# Varying a minibinder against an RNA polymerase sigma factor

The target was an RNA polymerase sigma factor from the Bacteroidota/Chlorobiota group, possibly a single domain of it.

Target sequence: MFILNEEKLLKELDNDPHKFGEIYEAFYKKIFGYVFRRTMDYDAAKDIAAETFLKAYTGIAKFKYRNISVLYWLYRIATNELNKYFNSRKYMPESLSRIYEEYGVDITDYSNAETERIMLEEDLEKHREFMRINVLIKKLDIKYQEVISLRFFEQKSIKEIAVILNKKEGTVKSLLSRGIDKLKGNITRTKK

Starting binder: SAKERHERNLEELKELIDEIEELGYPDEARQMRLFRRGVKDNPRLVRKLLKEARKAAKEVRARQ

Predicted starting complex, target first:
């Protein structure tokens, strides 16, 4: 497994900004996974991930003056592109149904030997419940989707989310609390 | 046709990237090849990358 040393990469970019390909190779799967979990649409996720890395490429020369990690900066760009995607498109109930029906195929896309070994019957049920909750998350306002996805899908701390979204930690905590409350209301209404 | 324009754009992109490499910038060429692979199915994104490649080639030529 390649362990990325972000400090070393930033130093190399200062000396040779054309090393951006290493950032792409190190982080593409992480960013694509985030975007895919937010859209549940492979073609949209591919396009949004590509746009994210193109914007990072054109902006990397100025990035060295920012006090954030390259990965968090990529999440920030991706989140902005996701906002554009969702704002340019009306959300339809049949789109939710289609995403839900495709849930099992997405599980196989993430499999590896260790993951497959862990996927006992109880773990499969937890993954199915996760995907049901993801459908409910997509019904929320975008600002709640962002913080919930980063916290629970991407396993980011409140502090990390604050950096990614360029918000105060108190704001992130408030958005998470309100987003979770709205999810609980939706779960109770569906009685599932 | 839109398909023919897209194919022409992909070819011009390849030629610009090859030129950047030939003029002494192999790391930048490698980066753009990675991008070309990622965007090749999206005509809008290919046009965006092509714009950047044209800019980069112009700058590289000017450094000669």

All structures and changes in binding described here were computed by a model, not measured.

## Helix 2 and the loop that follows it

The first variant combined p.Gln31Glu and p.Met32Lys in the binder's helix 2, where Gln31 had rested against the target's Phe20 and Met32 against its Tyr57. The pair yielded a looser predicted binder, so the starting design was kept. Glu31 touched the target's His18 and hydrogen-bonded to the backbone of its Phe20 and Gly21, while Lys32 hydrogen-bonded to Tyr57. The binder's Leu49 lost the target's Leu54. The new bonds probably did not repay the cost of putting charges against aromatic surface.

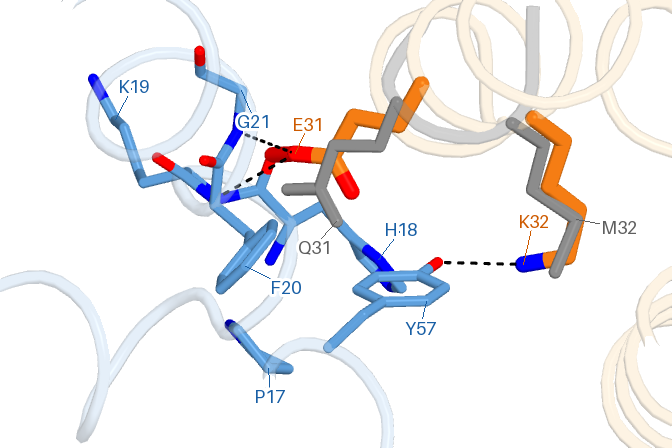
Mutations p.Gln31Glu and p.Met32Lys near the target's His18, Phe20, Gly21 and Tyr57, with old side chains gray, new ones orange and target residues blue. Throughout, dashed lines are the polar contacts of just the one model drawn; a bond that most other predictions lack is treated as absent in the text.

Next came p.Asp27Pro and p.Gln31Arg, replacing binder residues that touched the target's His18 and Phe20, respectively. Owing to these mutations, the modelled complex weakened greatly. The model could not place the variant reliably. Proline can disturb a helix, and arginine may have suited the aromatic patch poorly.

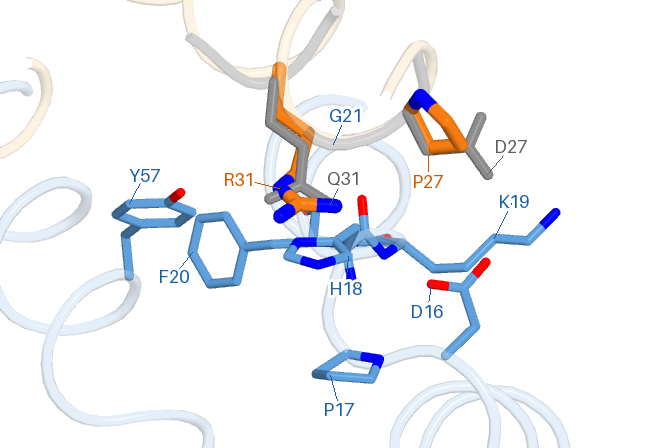
Mutations p.Asp27Pro and p.Gln31Arg, overlaid on the earlier design's pose near the target's His18, Phe20 and Tyr57.

The variant with p.Glu28Tyr and p.Leu34Gln was also built from the starting binder, whose Glu28 hydrogen-bonded to the target's His18 and whose Leu34 grazed its Tyr24. It was predicted to be much the weaker binder. No dependable binding position emerged, though the loss of a carboxylate beside His18 was a plausible cause.

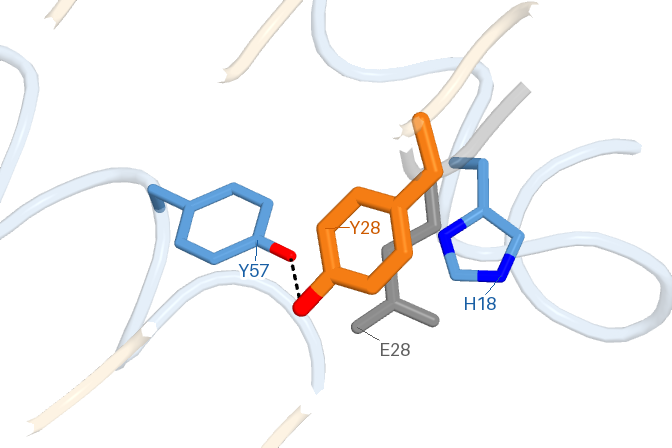
Mutation p.Glu28Tyr beside the target's His18 and Tyr57.

Mutations p.Gln31His and p.Asp41Leu changed the binder's contact with the target's Phe20 and a loop residue that formed a salt bridge to its Lys46. With them, predicted affinity fell sharply. The variant's placement was uncertain. Leucine cannot form that salt bridge, but the histidine may have contributed too.

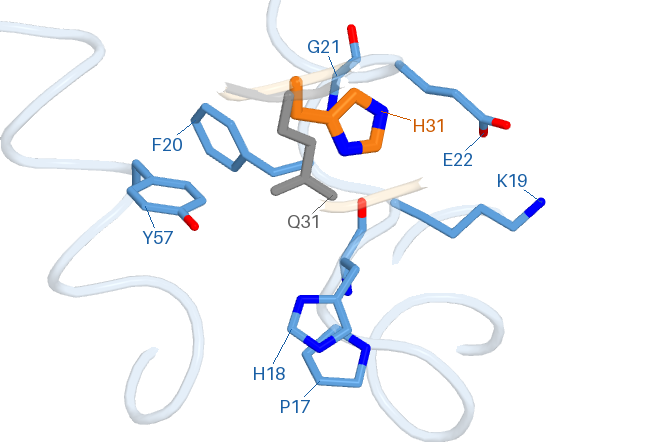
Mutation p.Gln31His, overlaid on the earlier design's pose near the target's Phe20, Gly21 and Tyr57.

Another pair, p.Leu34Glu and p.Asn42Gly, replaced the binder's leucine near the target's Tyr24 and the loop asparagine that hydrogen-bonded to its Asp47. It yielded a far looser predicted binder, again with no reliable placement. Glu34 may have been repelled by the target's nearby Glu25, and glycine had no side chain to offer Asp47.

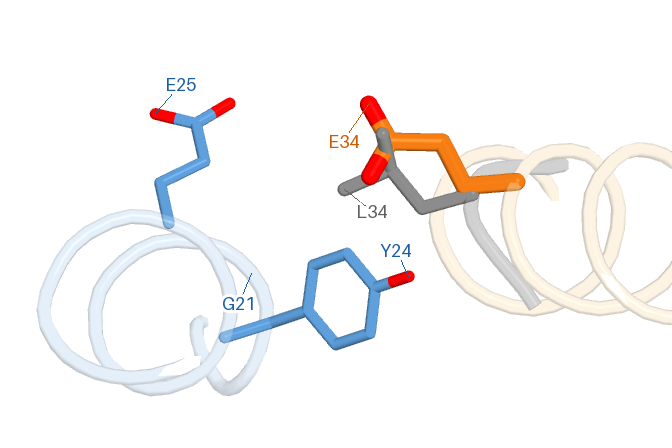
Mutation p.Leu34Glu beside the target's Gly21, Tyr24 and Glu25.

Mutations p.Gln31Trp and p.Gly38Gln enlarged two residues of helix 2. The binder's Gln31 had leaned on the target's Phe20, and Gly38 had scarcely reached its Ala50. Owing to this pair, the modelled complex strengthened, and the variant became the best design so far, passing both mutations on.

Trp31 spread over the target's Phe20, Gly21, Tyr24 and Tyr57, while Gln38 lay against its Tyr28 and hydrogen-bonded to it. The binder's Phe35 shifted from the target's Phe20, Phe53 and Tyr57 toward Ala50, and its Glu28 and Lys48 gained contact with the target's Tyr57 and Leu54, respectively. The broad indole ring probably covered the aromatic patch well while the glutamine extended the interface, though their shares could not be separated.

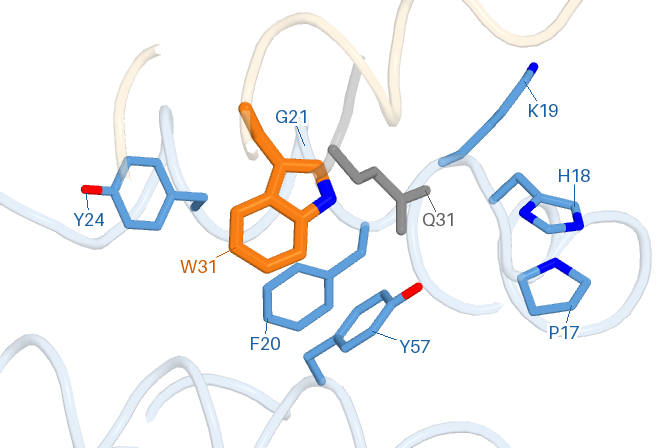
Mutation p.Gln31Trp among the target's Phe20, Gly21, Tyr24 and Tyr57.

## Helices 2 and 3 along the target's acidic and aromatic residues

The variant with p.Arg30Gln and p.Leu45Ala was built from this new design. The binder's Arg30 had formed a salt bridge with the target's Glu25, and Leu45, in helix 3, had rested on its Asp47. The variant was predicted to bind much more weakly. Gln30 found no lasting partner, and Ala45 only brushed the target's Ala50 and Leu54. Losing both a charge pair and nonpolar bulk probably explained the drop.

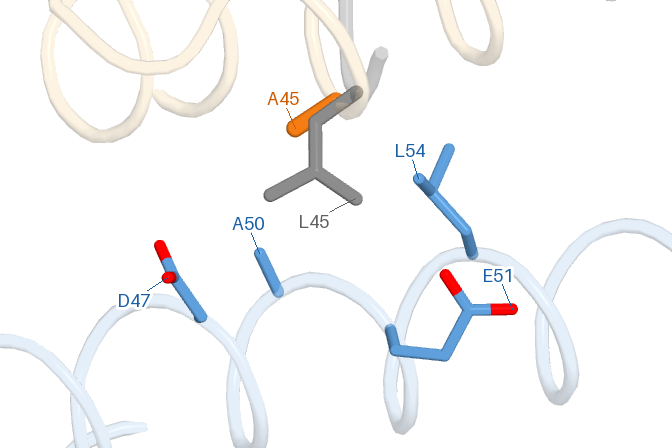
Mutation p.Leu45Ala near the target's Asp47, Ala50, Glu51 and Leu54.

Mutations p.Asp27Asn and p.Gln38Leu replaced two of the binder's hydrogen-bonding residues: Asp27, now bonded to the backbone of the target's Gly21, and Gln38, bonded to its Tyr28. With them, predicted affinity fell. Asn27 hardly reached the target's His18, while Leu38 touched its Tyr28, Lys46 and Ala50. The wider nonpolar contact apparently did not make up for the lost bonds.

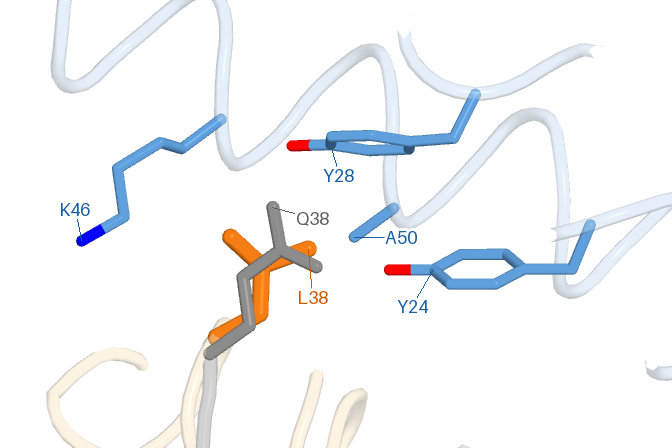
Mutation p.Gln38Leu among the target's Tyr24, Tyr28, Lys46 and Ala50.

In helix 3, p.Leu45Arg and p.Ala56Gln replaced the binder's leucine on the target's Asp47 and an alanine just within reach of its Tyr57. They yielded a looser predicted binder. Yet Arg45 formed salt bridges with the target's Asp47 and Glu51, and Gln56 hydrogen-bonded to its His18. The binder's Asn42 did lose its bond to Asp47, so arginine may have displaced an existing partner, but the contacts did not fully explain the result.

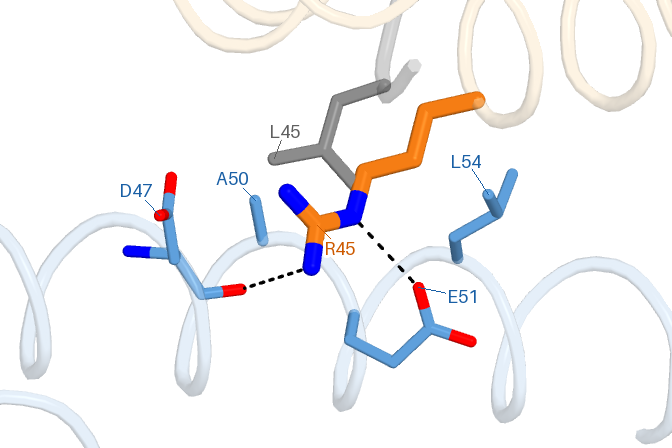
Mutation p.Leu45Arg beside the target's Asp47, Glu51 and Leu54.

Mutations p.Glu28Tyr and p.Gln38Tyr put rings in place of the binder's Glu28, by then hydrogen-bonded to the target's His18 and Tyr57, and Gln38, bonded to its Tyr28. Owing to them, the modelled complex weakened greatly. As with the earlier tyrosine at position 28, no trustworthy placement was found. Rigid rings may have been unable to reproduce the bonds of the flexible side chains.

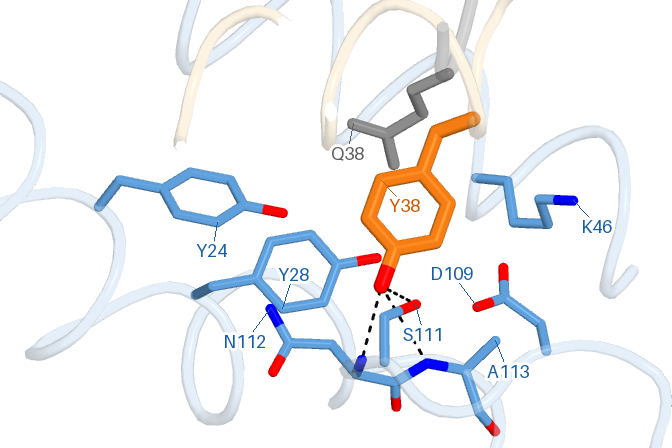
Mutation p.Gln38Tyr near the target's Tyr24, Tyr28 and Lys46.

The variant with p.Glu28Asp and p.Arg30Ala shortened the binder's links to the target's His18 and Tyr57 and to its Glu25. It was predicted to be far weaker than the best design so far. Asp28 kept His18 but no longer reached Tyr57, and Ala30 made no lasting contact. This second large drop without Arg30 suggested that its salt bridge mattered, although neither variant tested it alone.

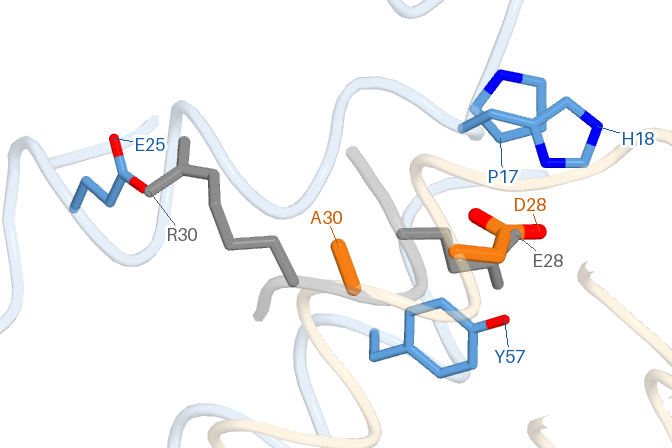
Mutations p.Glu28Asp and p.Arg30Ala near the target's His18, Glu25 and Tyr57.

Mutations p.Asp27Tyr and p.Asn42Tyr replaced small binder residues that hydrogen-bonded to the target's Gly21 backbone and Asp47 side chain. With them, predicted affinity fell steeply. The model could not settle on a binding position, so crowding by the rings and loss of those bonds remained only possible explanations.

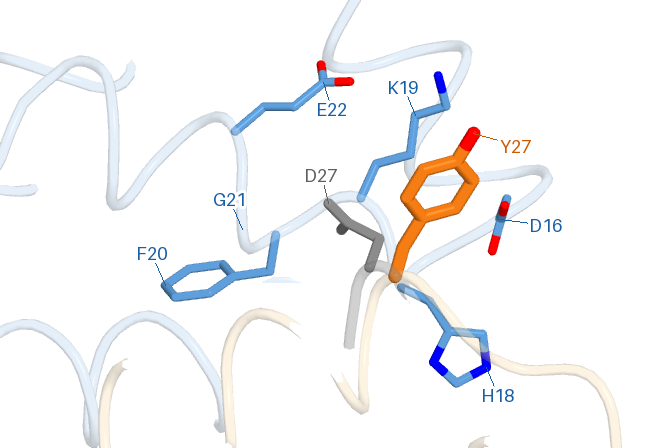
Mutation p.Asp27Tyr near the target's His18, Gly21 and Glu22.

## The aromatic patch and the rim around the target's His18

Mutations p.Asp27Gly and p.Trp31Phe trimmed the binder's aspartate at the target's Gly21 and the ring covering its Phe20, Gly21, Tyr24 and Tyr57. They yielded a looser predicted binder. Phe31 touched the same residues as tryptophan, but Gly27 lost the backbone bond. The target's His18 also lost its contact with the binder's Tyr25 and its hydrogen bond to Glu28. The smaller ring may have buried less surface, or glycine may have loosened the helix.

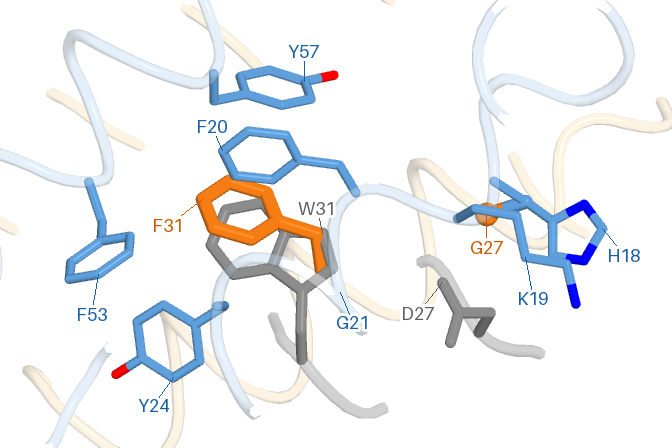
Mutations p.Trp31Phe and p.Asp27Gly near the target's His18, Phe20, Gly21, Tyr24 and Tyr57.

Mutations p.Asp27Glu and p.Phe35Trp instead enlarged that aspartate and the binder's phenylalanine, which sat against the target's Tyr24, Ala50 and Leu54. Owing to this pair, the modelled complex weakened greatly. Glu27 came close to the target's like-charged Glu22. Trp35 met the target's Phe20, Phe53, Leu54 and Tyr57, leaving Tyr24 and Ala50. Charge repulsion, a poorly fitting ring or both may have been responsible.

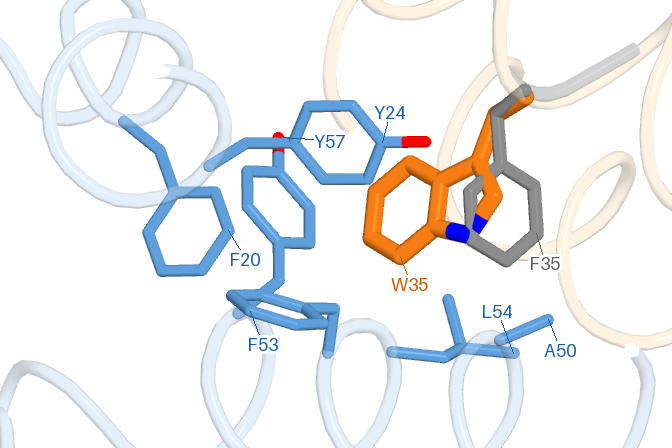
Mutation p.Phe35Trp among the target's Phe20, Tyr24, Ala50, Phe53, Leu54 and Tyr57.

The variant with p.Gln38Asn and p.Leu49Glu altered the binder's partner for the target's Tyr28 and a helix 3 leucine that only skimmed its Leu54. It was predicted to be much the weaker binder. Asn38 bonded to the target's Tyr24 instead, and the binder's Phe35 lost contact with that ring. Asparagine was probably too short for Tyr28, while Glu49 brought an unpaired charge near nonpolar Leu54.

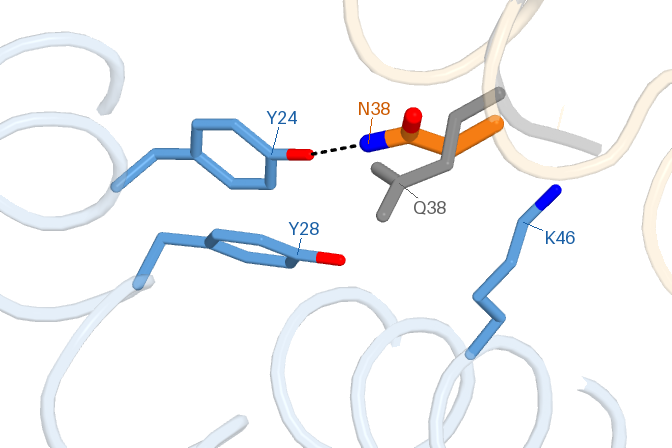
Mutation p.Gln38Asn near the target's Tyr24, Tyr28 and Lys46.

Mutations p.Leu49Ala and p.Val60Leu changed two helix 3 residues in faint contact with the target's Leu54 and His18, respectively. With them, predicted affinity rose, and both were carried forward in the best design so far. Ala49 remained marginal, whereas Leu60 settled against His18, to which the binder's Glu59 now hydrogen-bonded. The binder's Tyr25 left His18, and its Glu28 lay less closely against the target's Tyr57. Leucine's longer reach was a plausible source of the gain, though it was never tested alone.

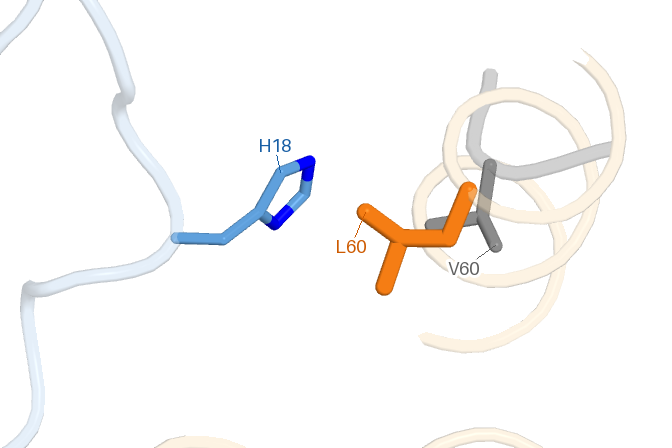
Mutation p.Val60Leu beside the target's His18.

On that background, p.Asp27Val and p.Glu28Leu replaced the binder's Asp27, now without a lasting target contact, and Glu28, still hydrogen-bonded to the target's His18 and Tyr57. They yielded a looser predicted binder and were not kept. Val27 touched the target's Gly21 and Leu28 lay against His18 and Tyr57, but this nonpolar contact probably could not replace the glutamate's hydrogen bonds.

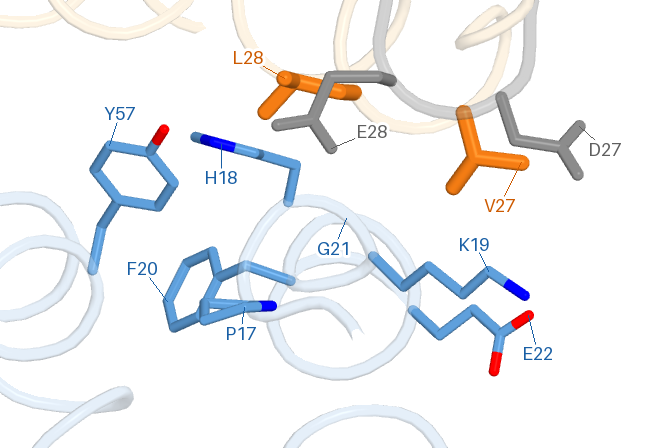
Mutations p.Asp27Val and p.Glu28Leu near the target's His18, Gly21 and Tyr57.

## The whole interface

The best design overall carried p.Gln31Trp, p.Gly38Gln, p.Leu49Ala and p.Val60Leu. Its interface was modelled with confidence, and it was predicted to bind far better than the starting design.

Final binder: SAKERHERNLEELKELIDEIEELGYPDEARWMRLFRRQVKDNPRLVRKALKEARKAAKELRARQ

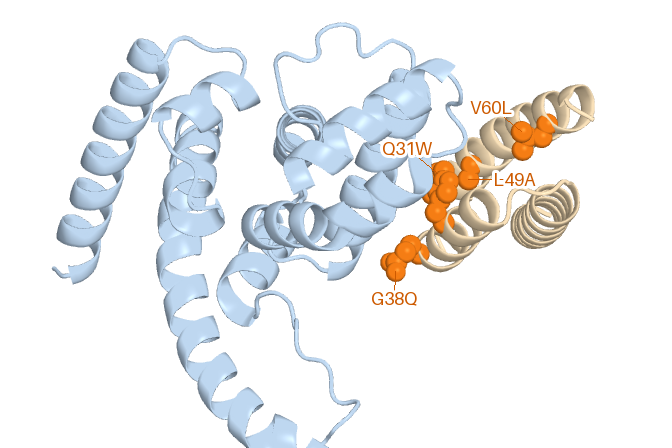
The final complex, with the target pale blue, the binder pale orange and side chains that differ from the start shown as orange spheres.

The predictions favored a nonpolar center: tryptophan at binder position 31 over the target's Phe20, Gly21, Tyr24 and Tyr57, phenylalanine at 35 against its Tyr24, Ala50 and Leu54, and leucines at 34 and 45 alongside.

Around that center, they favored polar side chains of matching length and charge. The binder's Glu28 reached the target's His18 and Tyr57, Arg30 its Glu25, Gln38 its Tyr28 and Asn42 its Asp47. The binder's Leu60 and Glu59 added contact with His18. Its Arg44 and Lys48 paired with the target's Glu51, and its Arg63 with Asp16, though these three were never varied.

Because mutations always came in pairs, what to avoid was less certain for any one position. The predictions disfavored variants with charges at binder positions 31, 32 or 49, without Arg30, or with polar contacts shortened or exchanged for bulky or nonpolar groups. Every variant replacing the binder's Asp27 also fared worse. Extra contacts often failed to improve predicted binding when they came at the expense of existing hydrogen bonds.